# Fitting a nanobody to S23 ribosomal protein

The nanobody studied here covers a mostly helical surface of S23 ribosomal protein. At one side of the site, a short loop presents a phenylalanine next to a glutamate. The helix that follows offers a serine, a leucine and arginines, so a binder must accommodate nonpolar and charged groups close together.

Target sequence: MYGNFEELECWKECFRLKEYVRKDILIQLPEIERFELYSQLLRAARSTTANIAEGWGRHHRKDSIRFMIIARGSVAEVLDHTIETRHCNYISSEQLLEIRKQTSTCLRLINGYIKYLNTKLKD

Starting nanobody: QLQLVESGGGLVQAGGSLRLSCTASGSTDLMGWFRQGPGKEREFVAVIDVESDSIYYVDSVKGRFTISRDNAKNTLYLQMNSLKSEDTAVYYCAAVRLTRTRAYKYWGKGTRVTVSS

In silico complex, binder last:
Amino acid sequence: MYGNFEELECWKECFRLKEYVRKDILIQLPEIERFELYSQLLRAARSTTANIAEGWGRHHRKDSIRFMIIARGSVAEVLDHTIETRHCNYISSEQLLEIRKQTSTCLRLINGYIKYLNTKLKD
Amino acid sequence: QLQLVESGGGLVQAGGSLRLSCTASGSTDLMGWFRQGPGKEREFVAVIDVESDSIYYVDSVKGRFTISRDNAKNTLYLQMNSLKSEDTAVYYCAAVRLTRTRAYKYWGKGTRVTVSS
Repeated sequence: MYGNFEELECWKECFRLKEYVRKDILIQLPEIERFELYSQLLRAARSTTANIAEGWGRHHRKDSIRFMIIARGSVAEVLDHTIETRHCNYISSEQLLEIRKQTSTCLRLINGYIKYLNTKLKD
Repeated sequence: QLQLVESGGGLVQAGGSLRLSCTASGSTDLMGWFRQGPGKEREFVAVIDVESDSIYYVDSVKGRFTISRDNAKNTLYLQMNSLKSEDTAVYYCAAVRLTRTRAYKYWGKGTRVTVSS
């Protein structure tokens, strides 16, 4: 894979997810959550793009796949924490639906990149 | 691992001022102050996001307390002005460090503030 990890569609969509979390979700959490749900959600969101970038930077297909699997787990954690955020009534049902849409897209793109990397291992 | 060391507590008359300090032994993502008054649960006072300098205060201290940070020294400050008897509490420094897999919370041992009438 040539180019920058910023060109990967899975990275771009996870970055969009991270930005939505920061700009539209985290701002609605009350201060009592700052060291709790806020921190958990922020950590998970940052982990999506970070693991994709690290996998790309390893330049080793098996290591890259491992980091993509970890990134996929972080996407699921974003959804899980956002479900809790909705359960606490901090956000709207529409915002949870948007997170479901974005996380679904992230998962699909990560899985597609894993499939691509698996085909390159045979080479 | 991460240590938080507070100082600056003491006895002060109502209307007076105190400045609390908290030094972290390493990097943090969030830092803030909590307090626990006599017979009360620990409550949030103020927080700063270390990267963005975004600051938030509980309503009861707005306009009287100022949180600030010296990034070079990893030191958090709380300037407390116009102190009231209800501000009497043990004040705890708190921090969050975020890794890719964990959010770690750290607490200081606390410093006592007593506001006398």

All structures are generated by models, and all effects on binding are predicted from them rather than measured. Each variant is made from the current lead, the best design so far, and compared with it. Numbering is sequential along each chain and follows no antibody scheme. Residues belong to the binder unless identified as the target's.

## CDR3 and the charged helix

The first variant carries Arg100→His in CDR3, the third binding loop. Arg100 makes backbone hydrogen bonds with target Arg43 and Ser47, lies against target Ala50 and Glu54, and forms a salt bridge with that glutamate. The mutation is computed to be unfavorable, and the variant cannot be placed reliably on the target. Histidine is shorter than arginine and mostly neutral, so it probably lacks the reach and charge useful here.

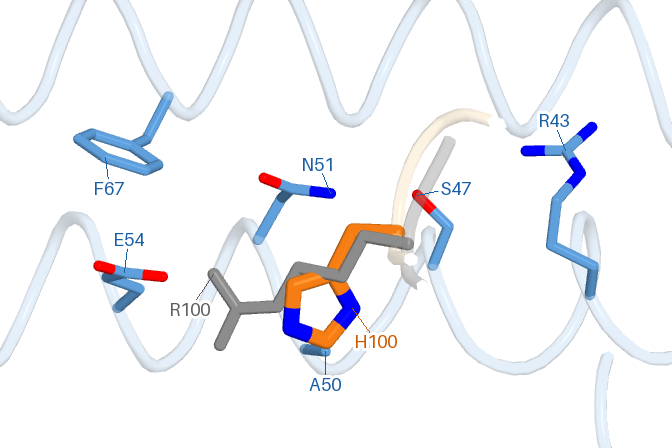
Arg100→His, with the old side chain in gray, the new one in orange, and target Arg43, Ser47, Ala50, Asn51, Glu54 and Phe67 in blue. These views use one predicted model apiece and draw its polar contacts as dashes; the text counts only contacts that most of the models share.

Arg100→Ile replaces the same partner of target Glu54 with a branched hydrocarbon. The computed effect is unfavorable, again without a dependable binding geometry. Together, the replacements suggest that this polar stretch of helix prefers a long, positive side chain able to donate hydrogen bonds. Arg100 stays.

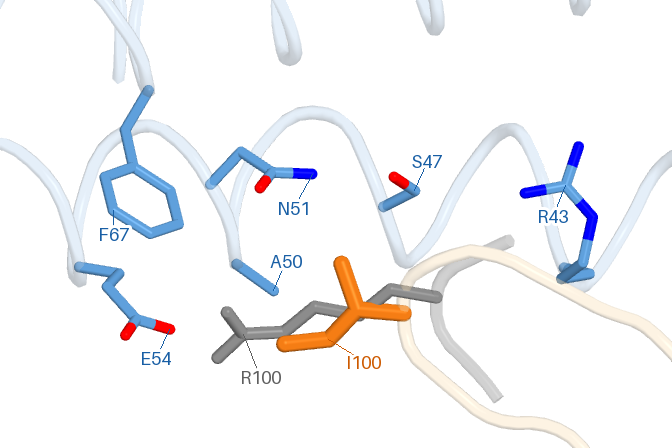
Arg100→Ile beside target Arg43, Ser47, Ala50, Asn51, Glu54 and Phe67.

## CDR1 and CDR3 around the target's arginines

In CDR1, Asp29→Glu lengthens a side chain that forms a salt bridge with target Arg46. This change is computed to be unfavorable, and the binder's position becomes uncertain. Since the charge is preserved, the added length or flexibility may be responsible.

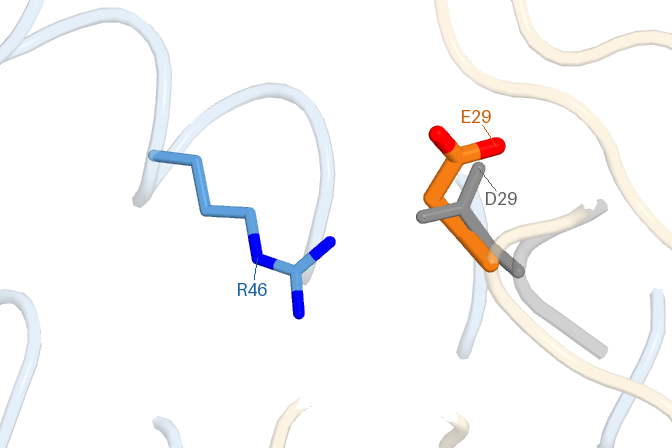
Asp29→Glu with target Arg46.

Thr99→Tyr/Arg102→Tyr puts aromatic rings at two CDR3 positions that only graze target Arg43. The pair is computed to be unfavorable and gives no trustworthy complex. The rings could crowd the helix or reshape the loop, but their effects cannot be separated. The starting design remains the current lead.

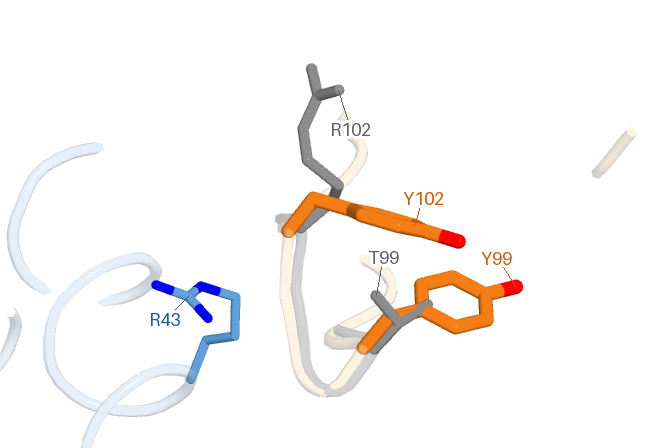
Thr99→Tyr/Arg102→Tyr with target Arg43.

Leu98→Phe enlarges a side chain that rests on target Ser39, Leu42 and Arg43. The mutation is computed to be favorable, and this variant becomes the current lead. Phe98 keeps the same neighbors, and its broad ring probably covers the target's leucine and the hydrocarbon stem of the arginine more fully.

The surrounding contacts also shift. Target Arg46 trades its salt bridge with Asp29 for one with Asp49 and gains packing from Glu51, while Val96 reaches target Ser39. Leu30 draws away from target Phe35, and Arg100 loses its backbone hydrogen bond with target Ser47. The benefit may therefore include a small resettling of the interface.

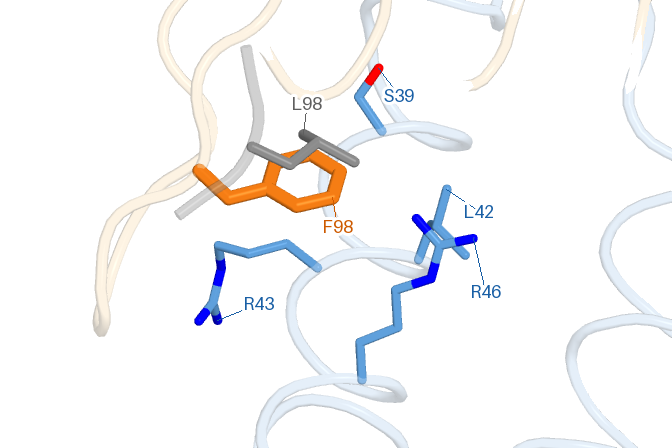
Leu98→Phe among target Ser39, Leu42, Arg43 and Arg46.

## The target loop and the interface margins

Lys105→His alters a residue that lies against target Phe35 and forms a salt bridge with target Glu36. The computed effect is strongly unfavorable, with no reliable binding arrangement. Lysine seems suited to both loop residues, offering a hydrocarbon chain to the ring and a positive tip to the carboxylate. Histidine is unlikely to do both jobs.

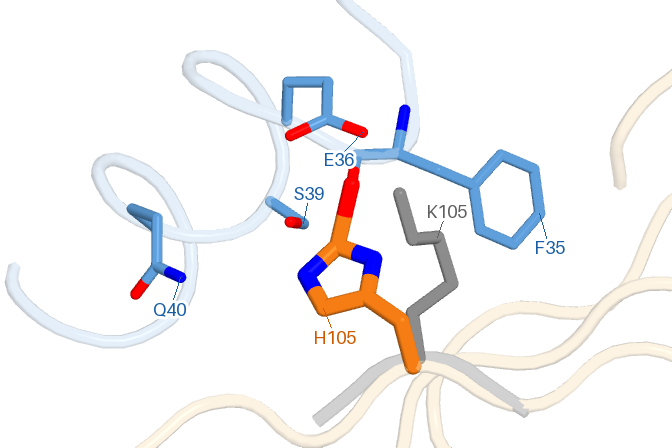
Lys105→His near target Phe35, Glu36, Ser39 and Gln40.

Ile55→Thr places a smaller, more polar residue at a position with no persistent target contact. It is computed to be favorable and joins Phe98 in the current lead. Thr55 makes no lasting contact either, so the contacts do not explain the gain.

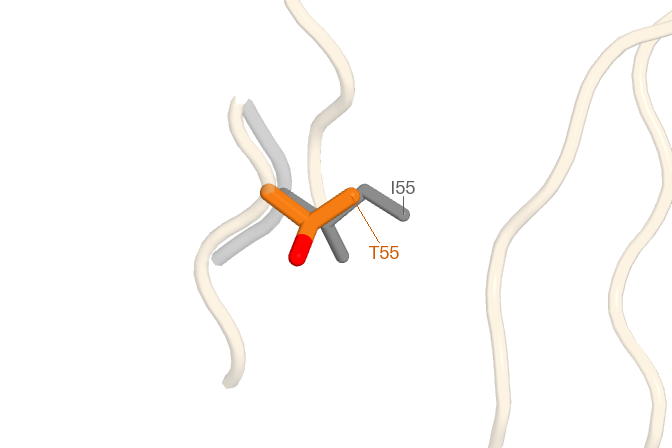
Ile55→Thr, with no target residue close enough to be drawn.

Leu30→Met gives a longer, unbranched side chain to a CDR1 residue that only brushes target Arg34, Phe35, Ser39 and Leu42. The variant is computed to be unfavorable, so Leu30 is retained. Methionine does settle against target Arg34, Phe35 and Tyr38, but closer contact need not mean a better fit. Its shape may suit this space less well, and ordering its flexible chain may carry a cost.

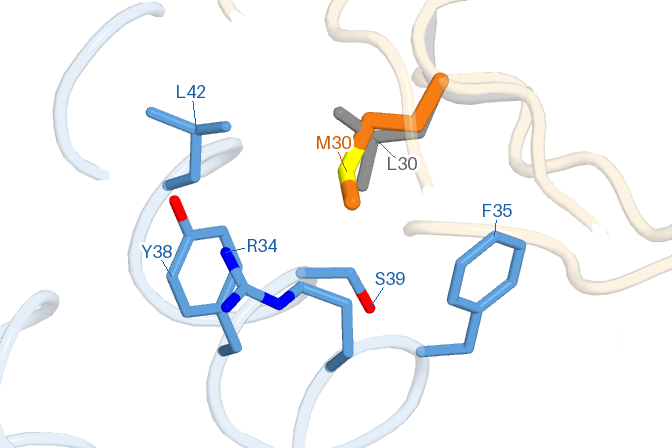
Leu30→Met among target Arg34, Phe35, Tyr38, Ser39 and Leu42.

Val96→Ala/Tyr104→Asn shrinks two CDR3 side chains. Val96 touches target Phe35 and Ser39, whereas Tyr104 has no consistent partner on the target. Together the mutations are computed to be favorable, and both pass into the current lead. Ala96 touches only target Phe35, Asn104 has no lasting target contact, and Leu30 now sits against target Phe35 and Ser39. Alanine may make room for Leu30, although the gain could equally come from an effect of Asn104 on the loop.

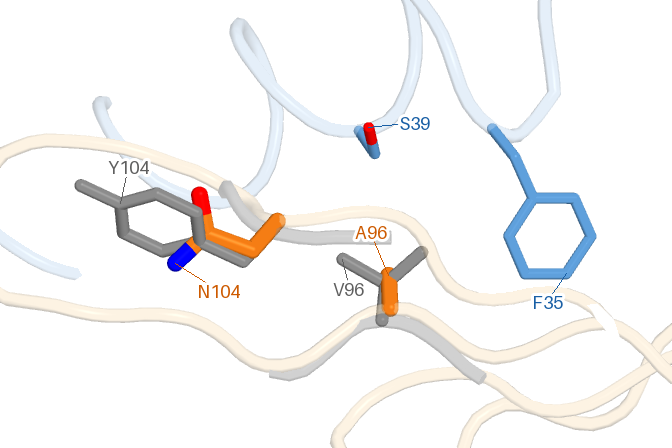
Val96→Ala/Tyr104→Asn with target Phe35 and Ser39.

## The framework face and the base of CDR3

Tyr56→Glu/Ala103→Gln changes both flanks of the contact with the target loop. Tyr56 hydrogen-bonds to target Glu31 and lies against target Glu31 and Arg34. Ala103 nestles among target Ser39, Gln40 and Arg43, making a backbone hydrogen bond with that glutamine. This combination is computed to be strongly unfavorable and yields no well-defined complex. Glu56 could be repelled by target Glu31, and Gln103 could be too large for its space. Either might be enough.

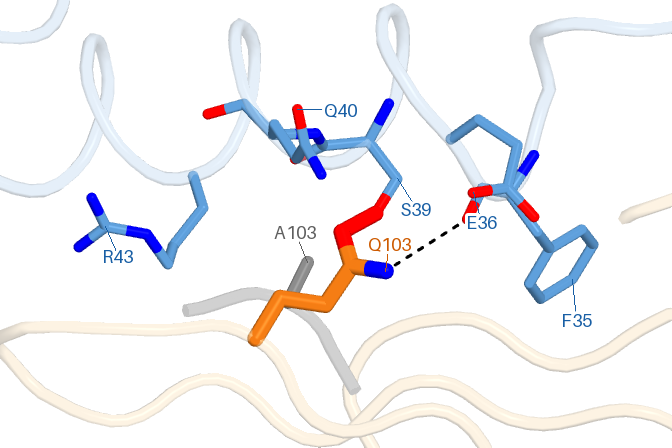
Ala103→Gln with target Phe35, Glu36, Ser39, Gln40 and Arg43.

In Ala94→Phe/Lys105→Met, both original residues touch target Phe35, and the lysine also pairs with target Glu36. The computed result is strongly unfavorable, leaving the binding geometry unresolved. Methionine cannot form the salt bridge, which fits the earlier histidine result. However, a ring at position 94 could also collide with target Phe35, so neither mutation can be singled out.

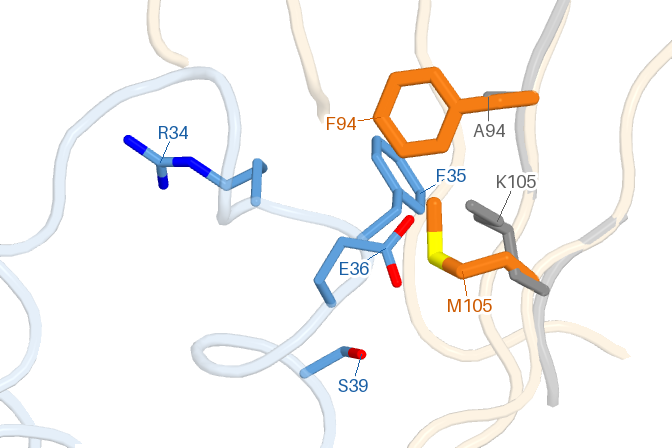
Ala94→Phe/Lys105→Met laid onto the earlier design's pose, with target Arg34, Phe35, Glu36 and Ser39.

Tyr56→Trp enlarges the ring that meets target Glu31 and Arg34 and hydrogen-bonds to the former. The substitution is computed to be unfavorable. Trp56 keeps only the contact with target Arg34. Leu30 gains contact with target Tyr38, but Phe44 parts from target Arg34, Val58 parts from target Glu31, and Thr99 loses its backbone hydrogen bond with target Arg43. Tyrosine's hydroxyl probably matters, and the bulkier ring may also displace the binder.

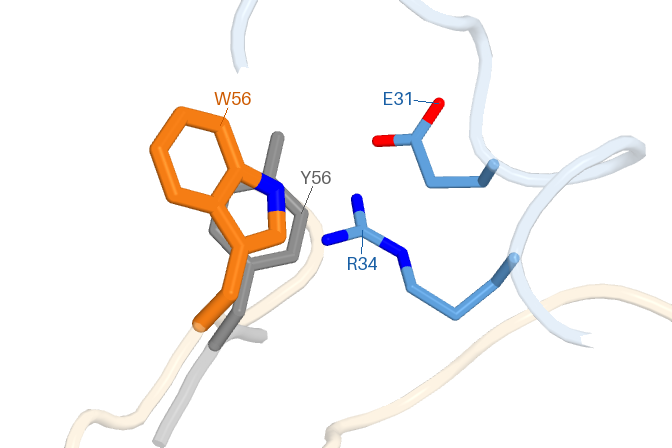
Tyr56→Trp beside target Glu31 and Arg34.

## The center of the helical face

Phe98→Leu returns the starting residue to the patch formed by target Ser39, Leu42 and Arg43. In the current lead, this reversal is computed to be strongly unfavorable, and no reliable placement emerges. The ring evidently remains valuable after the changes at positions 55, 96 and 104, probably because it covers more of the helix.

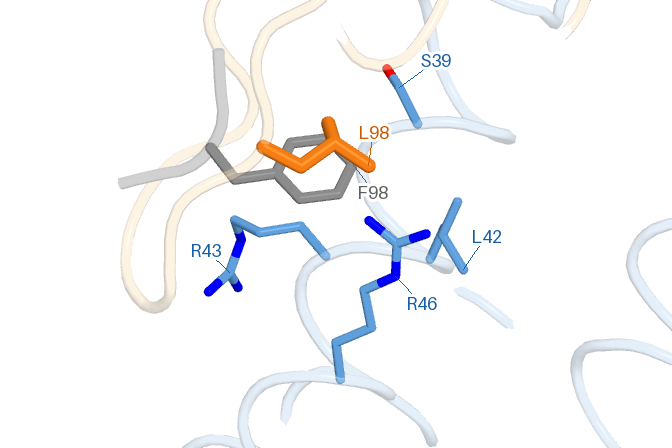
Phe98→Leu among target Ser39, Leu42, Arg43 and Arg46.

Leu30→Ile moves the branch point of a side chain that now contacts target Phe35 and Ser39. The effect is computed to be strongly unfavorable. Ile30 keeps target Phe35 but exchanges target Ser39 for Tyr38, and Phe44, Val58 and Thr99 lose the same contacts as in the Trp56 variant. Methionine also reaches target Tyr38 without benefit, which suggests that leucine's particular shape helps seat the binder.

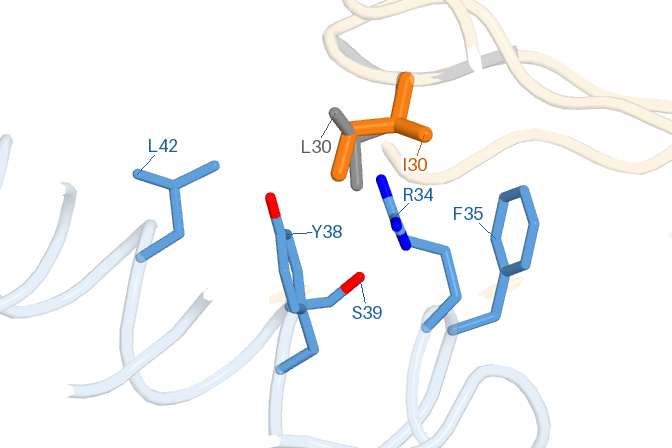
Leu30→Ile among target Arg34, Phe35, Tyr38, Ser39 and Leu42.

Asp49→Glu/Arg102→Ser lengthens the salt-bridge partner of target Arg46 and shortens a residue that skims target Gln40 and Arg43. The pair is computed to be strongly unfavorable. Glu49 bridges to target Arg22 as well as Arg46, and Ser102 remains marginal. Target Arg46 regains its salt bridge with Asp29 and touches Phe98, but loses its packing with Glu51. These contacts do not readily explain so large a penalty, which could arise from either mutation.

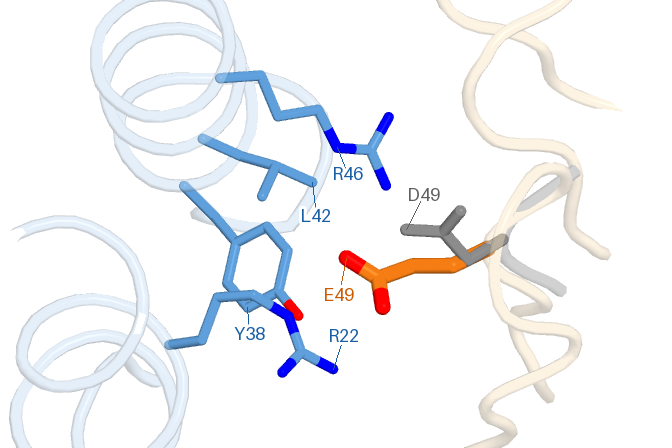
Asp49→Glu with target Arg22, Tyr38, Leu42 and Arg46.

Phe98→Thr substitutes a small polar side chain for the ring over target Ser39, Leu42 and Arg43. Its computed effect is strongly unfavorable, and the variant has no dependable position on the target. Like leucine, threonine probably leaves too much of this patch uncovered. The current lead is unchanged.

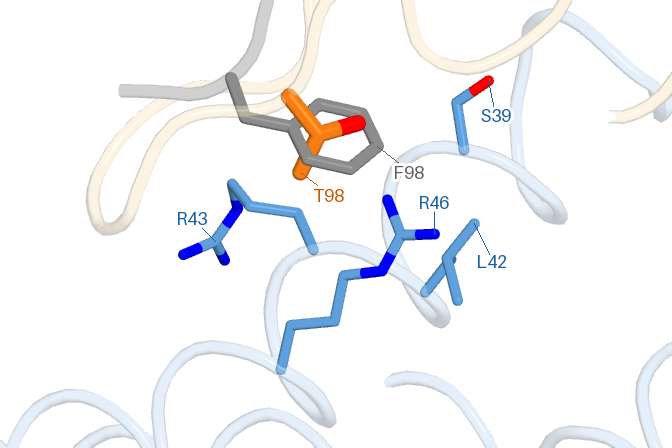
Phe98→Thr among target Ser39, Leu42, Arg43 and Arg46.

## The whole interface

The best design carries Ile55→Thr/Val96→Ala/Leu98→Phe/Tyr104→Asn. Relative to the starting nanobody, this combination is computed to be strongly favorable, and its interface is predicted with confidence.

Final nanobody: QLQLVESGGGLVQAGGSLRLSCTASGSTDLMGWFRQGPGKEREFVAVIDVESDSTYYVDSVKGRFTISRDNAKNTLYLQMNSLKSEDTAVYYCAAARFTRTRANKYWGKGTRVTVSS

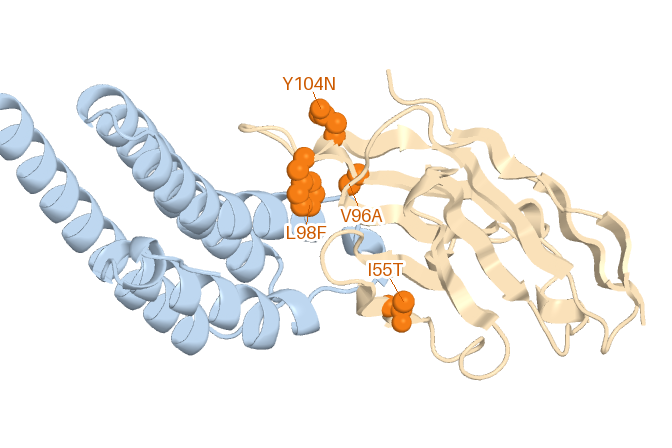
The final complex, with the target in pale blue, the binder in pale orange, and side chains that differ from the start as orange spheres.

The predictions favor a binder that surrounds target Phe35 with well-fitted nonpolar side chains, here Leu30, Phe34, Val47, Ala94 and Ala96. Lys105 adds to this enclosure while supplying a positive charge for target Glu36. Beside it, target Glu31 and Arg34 are covered by Phe44 and Tyr56, with help from Val58, and tyrosine provides both a ring and a hydrogen bond.

Along the helix, the clearest preference is for phenylalanine at position 98, over target Ser39, Leu42 and Arg43. Small Ala103 fits close to target Gln40, Thr99 and Arg100 make backbone hydrogen bonds with target Arg43, and acidic Asp49 and Glu51 meet target Arg46. Arginine is preferred at position 100 in the starting design. In the final complex it contacts target Asn51 and Phe67 rather than Glu54, so its reach and hydrogen bonding may matter more than one particular charge pair. Away from the contacts, the predictions favor Thr55, while Asn104 is supported only in combination with Ala96.

The predictions argue against shrinking position 98, removing the charge at 100 or 105, replacing Tyr56, or assuming that conservative swaps at 29 and 30 are harmless. Added bulk at 49, 94, 99 and 103 is also suspect, though tested only alongside other mutations. On this surface, side-chain shape appears to be a better guide to predicted binding than the gain of an extra contact.